The binder covers a face of a Bacillus DUF1653 domain-containing protein where β-strands expose aromatic and small polar side chains, bordered by acidic loops and a short stretch of helix. The binder is an antibody Fv.

The target sequence: MRVKDLILNQFTKGKKYEITHYDEDNGFTKYKGAVEAIDSTSIFVIVYECDGEKDEGSTWIHWREIDAIEEIE

The starting design: VH: EVQLVESGGGLVQPGRSLRLSCTASGFTFSDYYMSWVRQAPGKGLEWVAEILDMKYDYHTEYAESVKGRFTISRDDSKSIVYLQMNSLRTEDTALYYCTRVNYVKDKKHPNKYYYMDVWGKGTTVTVSS VL: DIQMTQSPSSVSASVGDRVTITCRASQSVYNYLNWYQQKPGKAPKLLIYAASSLQSGVPSRFSGSGSGTDFTLTISSLQPEDFASYFCQQRFLYPYTFGGGTKVEME

In silico complex, binder last:
Amino acid sequence: MRVKDLILNQFTKGKKYEITHYDEDNGFTKYKGAVEAIDSTSIFVIVYECDGEKDEGSTWIHWREIDAIEEIE
Amino acid sequence: EVQLVESGGGLVQPGRSLRLSCTASGFTFSDYYMSWVRQAPGKGLEWVAEILDMKYDYHTEYAESVKGRFTISRDDSKSIVYLQMNSLRTEDTALYYCTRVNYVKDKKHPNKYYYMDVWGKGTTVTVSS
Amino acid sequence: DIQMTQSPSSVSASVGDRVTITCRASQSVYNYLNWYQQKPGKAPKLLIYAASSLQSGVPSRFSGSGSGTDFTLTISSLQPEDFASYFCQQRFLYPYTFGGGTKVEME
């Protein structure tokens, strides 16, 4: 069982999550959004909150850049 | 000055193998994803394979039509991307382009938009009995 | 796989004409859609990325619009150097499929 599969399997398309994203350029960013697609390495998130502030947008997030996951009802 | 030069094409019988090479120059090769795109005579473009950089473990993806038969790889120390083509079929006959994948960041979010900004002139593969 | 249906397959036009090319995705690709131009015997050249963003060095007569499943490339006033084939490509989900192409040729 590969680590990427363990991480990617935490997500269900259409559900909302709080995701802590880390990358070298931006550091830690905390998103609230709905996961609308999952590929072999990454999740696609429709974002409605970024670092506690209202947001609009979308982004692909690579499994290596996911630091924490929390499902939101 | 930014250049991609493909080589290794030729005439080969079905079932045989060929290895294409693409030599890159004029940019920091290890910072870019690389792709192969092919074009059959008189036909459109077909994305074939892509390889990411070391940051993402050189992850590879393939078109369904070549999966299991073709392998993309790269040697960052030599600035070369390869396409190993096994079990060749007549429908693999095409001009094969090497491409550099670049991106632009969205300023609002760390989202990236990828595109192929540099293309080689291509190398021709003909699979015929 | 996401199918990209491009229309028309060819168009005959004169210098000065407005030319519109469409591309339809079988599912939403959001704005992850690029347009390429290819002249005979040459490698493709990027025109537009992210559905509507013009690549550096590309003339302003080229524009892209659309999001989701329906996209349009427009050449506002066709020039002699614009007779070429045009391809859309989605870059949302692997495999990154191209449309079948549109050949713009002299009437």

Binder residues carry the label VH or VL and are numbered sequentially along each chain, not by an antibody scheme; unlabelled residues belong to the target. All structures and outcomes are computed rather than measured, with each effect judged by comparing predicted interfaces.

Trial 1 makes VH Tyr56→His in CDR-H2, and predicted binding is stronger than in the starting design. The tyrosine lay against the target's His62 and Glu65, hydrogen-bonding to the latter; here the histidine keeps only His62. Meanwhile VH Lys55 gains a salt bridge to Glu24, VH His109 bonds to the Ser58 backbone, and VH Lys105 loses its salt bridge to Asp25. The benefit may lie in these surrounding adjustments. This design becomes the running best.

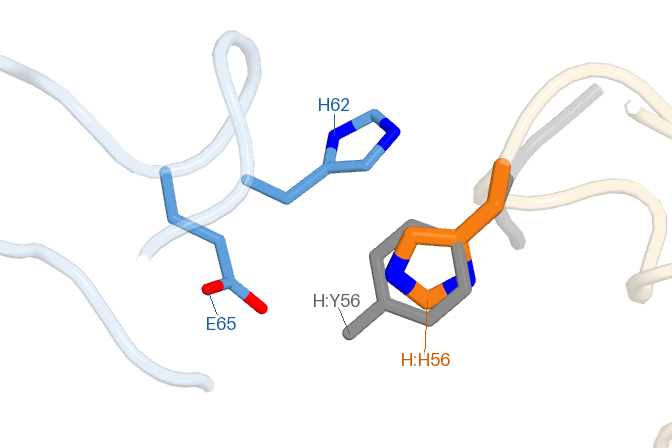
VH Tyr56→His, with the old side chain gray, the new one orange, and target residues His62 and Glu65 blue. Throughout, dashed lines are the polar contacts of just the one model drawn; some don't hold up in repeat predictions, and the text doesn't count them.

Trial 2 pairs VH Pro110→Thr with VH Asn111→His in CDR-H3, and the design ranks lower than the running best. The proline touched His21, Asn26, Thr29 and Tyr31; threonine keeps His21 and hydrogen-bonds to Tyr31, but covers less surface. The histidine reaches Gly57 while giving up the asparagine's hydrogen bond to Thr59. Either loss could be responsible, and neither change is kept.

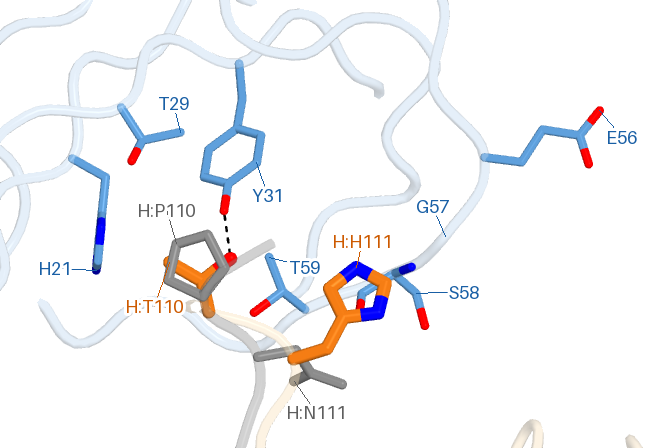
VH Pro110→Thr and VH Asn111→His beside target His21, Thr29, Tyr31, Ser58 and Thr59.

With VH Asp106→Glu and VH Asn111→Phe in trial 3, predicted affinity rises. Neither acid at VH 106 makes a lasting contact. The phenylalanine gives up hydrogen bonds to Thr59 and the Ser58 backbone, but spreads across Tyr31, Val47, Gly57, Ser58 and Thr59. Covering this partly hydrophobic strand surface plausibly repays the lost bonds, although the two changes are not tested apart. Both join the running best.

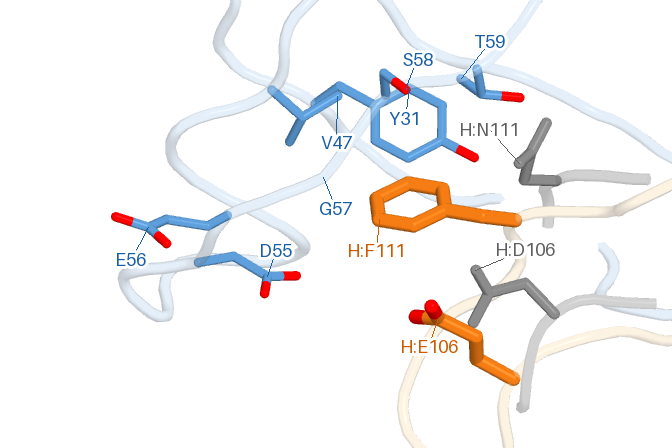
VH Asn111→Phe and VH Asp106→Glu with target Tyr31, Val47 and Asp55 through Thr59.

Trial 4 combines VH Pro110→Asn with VL Tyr94→Phe, leaving predicted binding essentially unchanged. The asparagine trades the proline's packing against Thr29 and Tyr31 for a hydrogen bond to Asn26, perhaps an even exchange. In CDR-L3, the tyrosine only grazed Asp39, so phenylalanine has little to lose. The running best stays as it is.

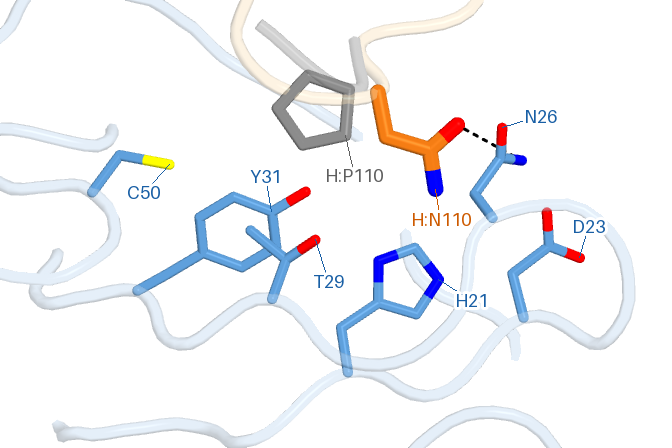
VH Pro110→Asn among target His21, Asn26, Thr29 and Tyr31.

Trial 5, VH Lys107→Pro with VH Lys112→Asp, is predicted to stabilize the complex. Proline rests against Asn26, where its predecessor had no steady partner. The charge reversal at VH 112 ends salt bridges with Asp23 and Asp25, and the aspartate instead hydrogen-bonds to Thr59 and the Trp60 backbone. The binder shifts, and VH Lys105 picks up His21 and Thr59. A short acid may steer CDR-H3 away from the acidic loop and toward the strand. Both changes are carried forward.

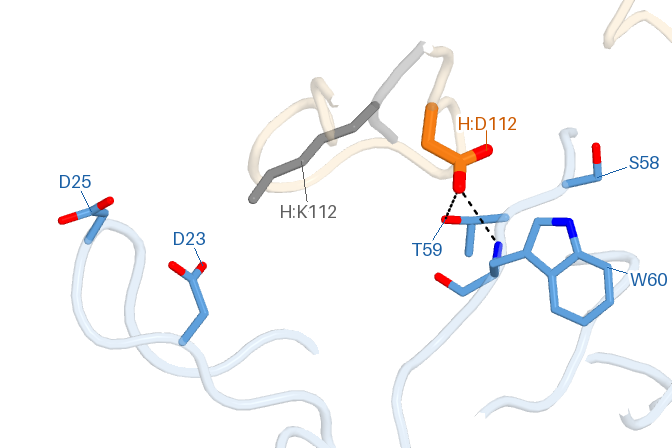
VH Lys112→Asp with target Asp23, Asp25, Ser58, Thr59 and Trp60.

Trial 6 tries VL Phe92→Leu alone, and the design is predicted to bind more weakly. Leucine still touches Phe44 and Trp60, but a branched side chain probably fits these aromatic rings less well than a flat one. Farther away, VH Lys108 loses its salt bridge to Asp51. The phenylalanine stays.

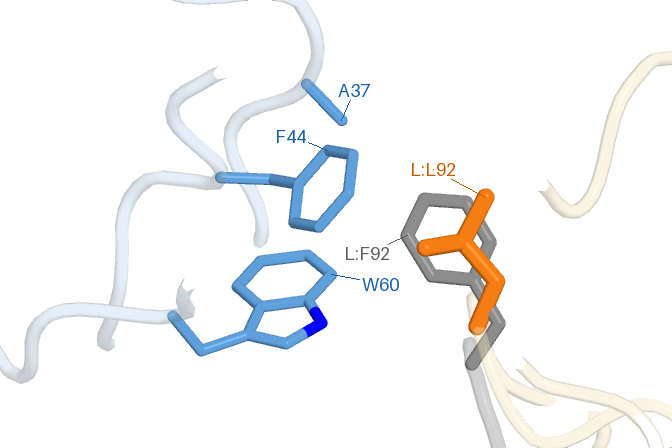
VL Phe92→Leu beside target Ala37, Phe44 and Trp60.

In trial 7, VH His109→Lys and VH Asp112→Tyr come together, and predicted affinity falls sharply. The lysine replaces a hydrogen bond to Asp55 with a salt bridge, which looks harmless in itself. The tyrosine, however, leaves Thr59 and Trp60 to bond with Asp25. The binder moves, and VH Lys105 lets go of His21, Thr59 and Trp60. This trial cannot apportion the damage, and both changes are discarded.

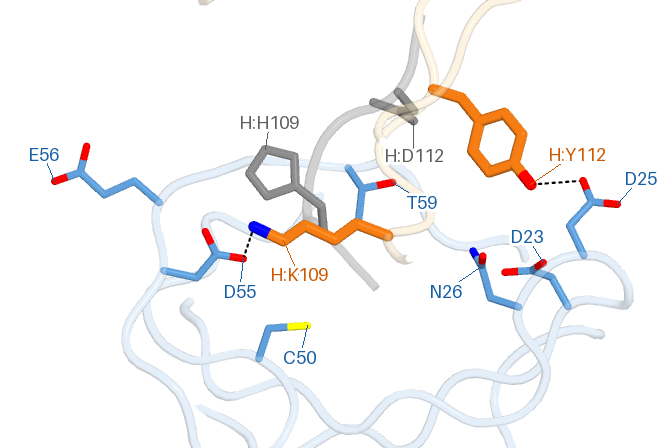
VH Asp112→Tyr and VH His109→Lys with target Asp23, Asp25, Asp55 and Thr59.

Trial 8 introduces VH Lys55→Ala and VL Tyr30→Val, and ranks far lower. Alanine cannot form the lysine's salt bridge to Glu24 and merely brushes Arg64. In CDR-L1, valine keeps Phe44 but no longer reaches Ile46. VH Lys105 also leaves its strand contacts for Asp23. Both shortened side chains lose a partner, so either may matter; neither is kept.

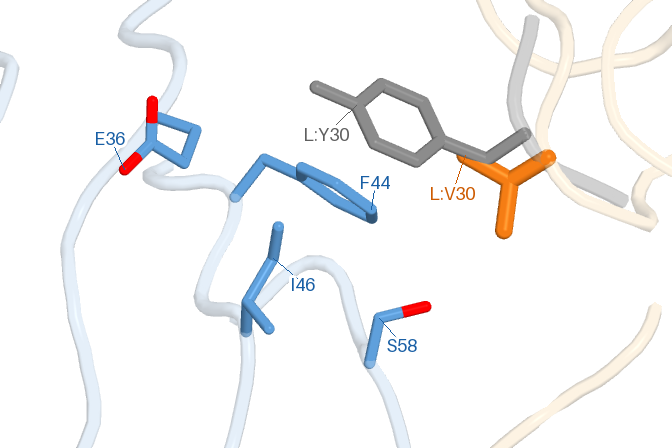
VL Tyr30→Val near target Glu36, Phe44, Ile46 and Ser58.

Trial 9 makes VH Asp57→Pro and VH Lys105→Gly, and predicted binding is weaker. Proline still lies against Arg64 in the target's helix, but has no charge to sustain the salt bridge. Glycine forfeits the lysine's contact with His21 and its hydrogen bonds to Thr59 and the Trp60 backbone. VH Asp112 loses its own bond to that backbone too, suggesting that the two CDR-H3 residues support each other. The running best is unchanged.

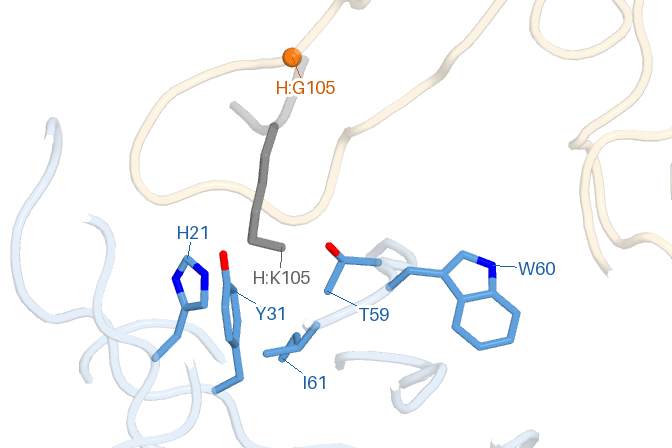
VH Lys105→Gly with target His21, Tyr31, Thr59 and Trp60.

Trial 10, VH Lys105→Asn with VL Tyr32→His, is predicted to destabilize the complex. The asparagine only skims His21 and Thr59, without the lysine's hydrogen bonds. Likewise, the histidine hardly meets Phe44 and Trp60, where tyrosine sat firmly. Both replacements seem too short for their sites, and both are dropped.

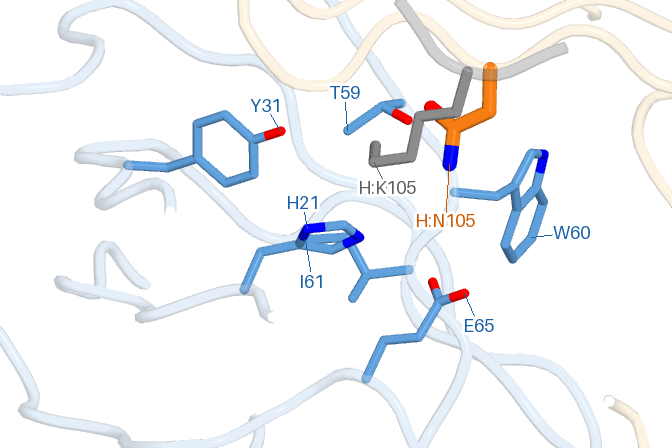
VH Lys105→Asn beside target His21, Thr59, Trp60 and Ile61.

Trial 11 makes the single change VH His109→Leu, and predicted binding is much weaker. Leucine remains against Asp55 but cannot hydrogen-bond to it as histidine did, and VH Lys105 again loses His21, Thr59 and Trp60. Covering a carboxylate without offering a polar partner is generally costly, and here it may also unsettle the CDR-H3 loop. Histidine is retained.

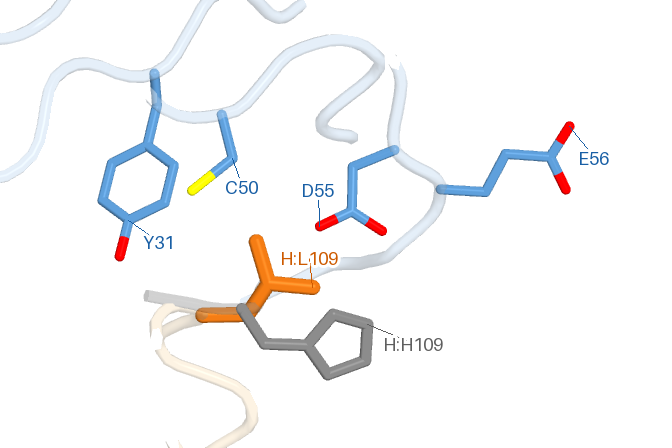
VH His109→Leu with target Tyr31, Cys50, Asp55 and Glu56.

With VH Asp57→Trp and VL Tyr30→Leu, trial 12 ranks far lower. The original residues supplied a salt bridge to Arg64 and packing against Phe44 and Ile46. The variant cannot be placed reliably on the target, so there are no new contacts to explain the result. It is set aside.

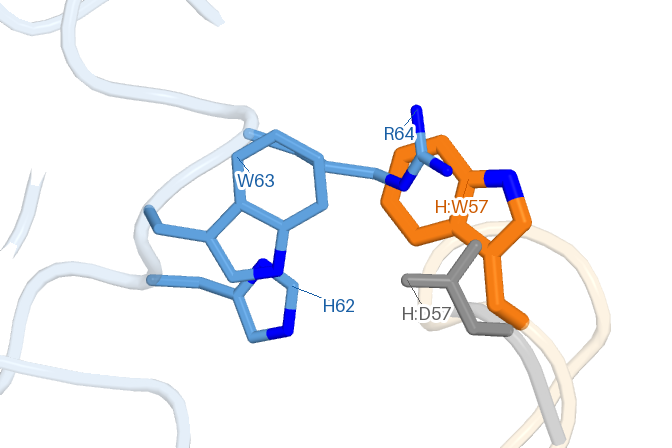
VH Asp57→Trp, laid onto the earlier design's pose, with target His62, Trp63 and Arg64.

Trial 13 tests VL Tyr32→Trp, and predicted affinity falls steeply. The larger ring keeps Phe44 and Trp60 and adds Thr59, but VH Lys105 loses its hold on His21, Thr59 and Trp60. Since both chains converge on this strand, extra bulk from VL may displace VH. The tyrosine stays.

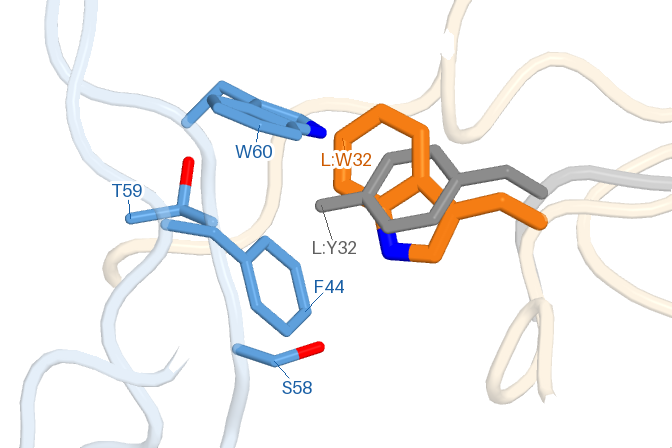
VL Tyr32→Trp against target Phe44, Ser58, Thr59 and Trp60.

Trial 14 joins VH His59→Phe to VL Tyr32→Ser, and the design is predicted to bind far more weakly. Phenylalanine preserves the histidine's contact with Thr41 but has no polar atom to bond with Ser40. Serine leaves Phe44 and Trp60 altogether. The lost hydrogen bond and the lost aromatic packing may both contribute, and neither change is adopted.

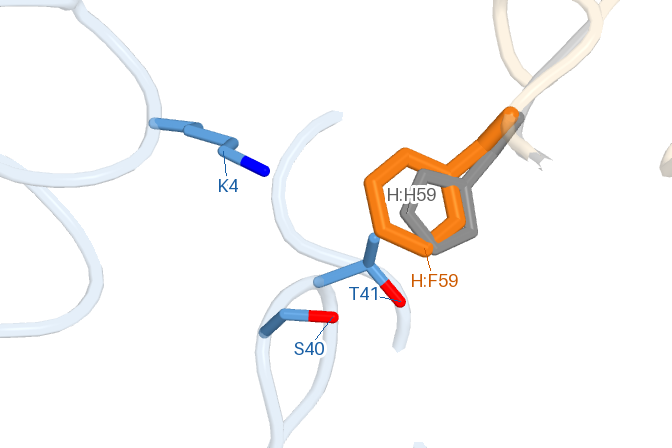
VH His59→Phe near target Lys4, Ser40 and Thr41.

Trial 15 takes VH Asp112→Tyr by itself, and it is predicted to destabilize the complex greatly. The aspartate's bonds to Thr59 and the Trp60 backbone give way to a tyrosine bond with Asp23. The binder shifts, and VH Lys105 moves from the strands to Asn26. This change alone is thus enough for a large loss like that of trial 7, probably because the bulky ring cannot occupy the aspartate's place. It is not kept.

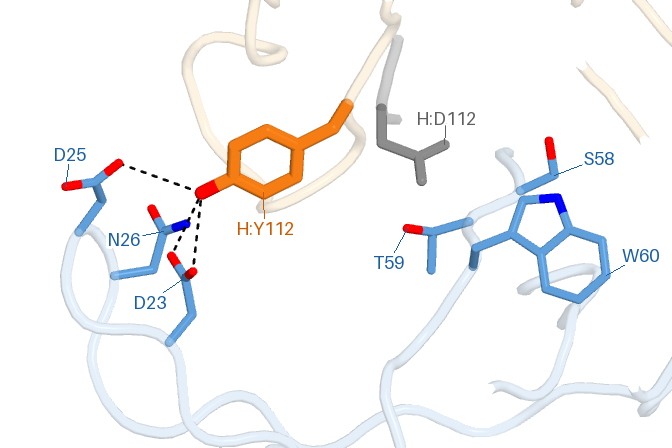
VH Asp112→Tyr with target Asp23, Asp25, Asn26, Thr59 and Trp60.

In trial 16, VH Lys55→Met accompanies VH Tyr103→Arg, and predicted binding is far weaker. Methionine resembles lysine in shape but lacks its charge, and the Glu24 salt bridge disappears. Where the tyrosine lightly touched Thr59 and Trp60, arginine pairs with Asp23 and Asp25. The binder shifts, breaking the bonds from VH His59 to Ser40 and from VH Lys105 to Thr59. The new salt bridges apparently fail to repay these losses, and the running best stands.

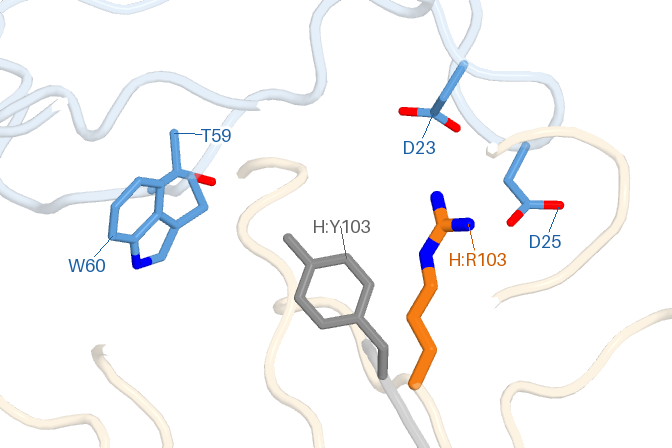
VH Tyr103→Arg with target Asp23, Asp25, Thr59 and Trp60.

Trial 17 combines VH Tyr103→Thr with VL Tyr32→Trp, and the design ranks much lower. Threonine loses even the tyrosine's light touch on the target. Tryptophan adds contact with Thr59 and a hydrogen bond to Ser58, yet VH Lys105 parts from His21 and Thr59, and VH His59 from Ser40. Given trial 13, the tryptophan could account for the result by itself. Neither change is kept.

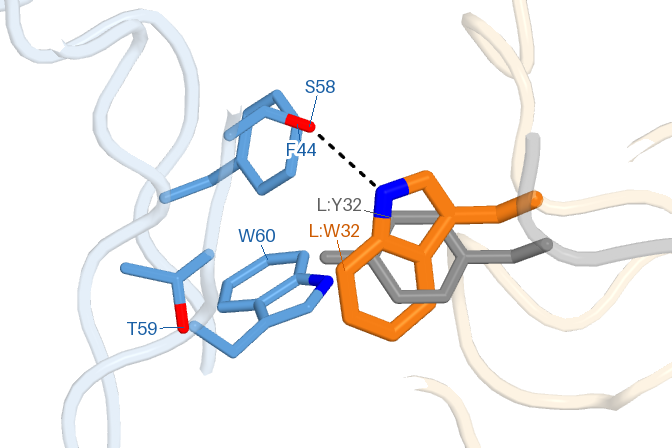
VL Tyr32→Trp beside target Phe44, Ser58, Thr59 and Trp60.

The best design overall is the one from trial 5, which is predicted to bind far more tightly than the start and has a confidently modelled interface. It carries VH Tyr56→His, VH Asp106→Glu, VH Lys107→Pro, VH Asn111→Phe and VH Lys112→Asp.

Its sequence: VH: EVQLVESGGGLVQPGRSLRLSCTASGFTFSDYYMSWVRQAPGKGLEWVAEILDMKHDYHTEYAESVKGRFTISRDDSKSIVYLQMNSLRTEDTALYYCTRVNYVKEPKHPFDYYYMDVWGKGTTVTVSS VL: DIQMTQSPSSVSASVGDRVTITCRASQSVYNYLNWYQQKPGKAPKLLIYAASSLQSGVPSRFSGSGSGTDFTLTISSLQPEDFASYFCQQRFLYPYTFGGGTKVEME

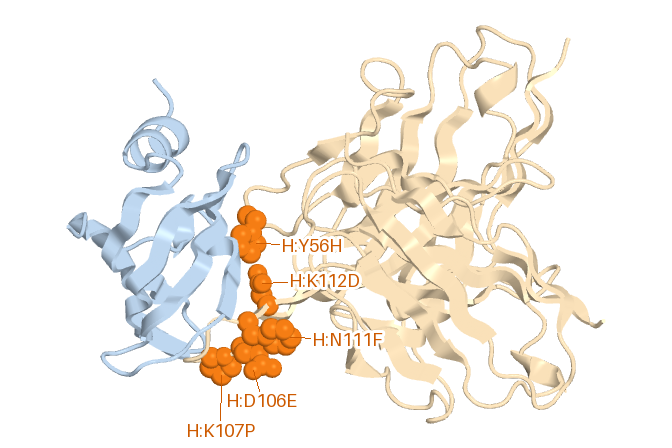
The whole final complex, with the target pale blue, the binder pale orange and the side chains that differ from the start as orange spheres.

The predictions favor a binder that meets the target's Thr59 and the Trp60 backbone with polar side chains: a long lysine at VH 105 and a short aspartate at VH 112. Between them, VH Pro107 rests on Asn26, VH Lys108 pairs with Asp51, and VH His109 hydrogen-bonds to Asp55. The patch around Tyr31 and Val47 appears to suit nonpolar cover, supplied by VH Phe111 when first introduced but by VH Pro110 in the final model.

Around Phe44 and Trp60, the predictions favor aromatic rings at VL Tyr30, VL Tyr32 and VL Phe92, with VL Leu93 alongside. In CDR-H2 they favor histidine at VH 56 against His62 and Glu65. They also lean toward keeping VH Lys55 opposite Glu24, VH Asp57 opposite Arg64 and VH His59 bonded to Ser40, though that evidence comes from paired changes.

The changes to avoid are tryptophan at VL 32, tyrosine at VH 112, leucine at VH 109 or VL 92, and probably smaller side chains at VL 30, VL 32 or VH 105. New bonds to Asp23 or Asp25 deserve caution, because they repeatedly accompany weaker predicted binding. On this surface, the predictions favor preserving the hydrogen bonds at Thr59 and Trp60 over adding contacts at their expense.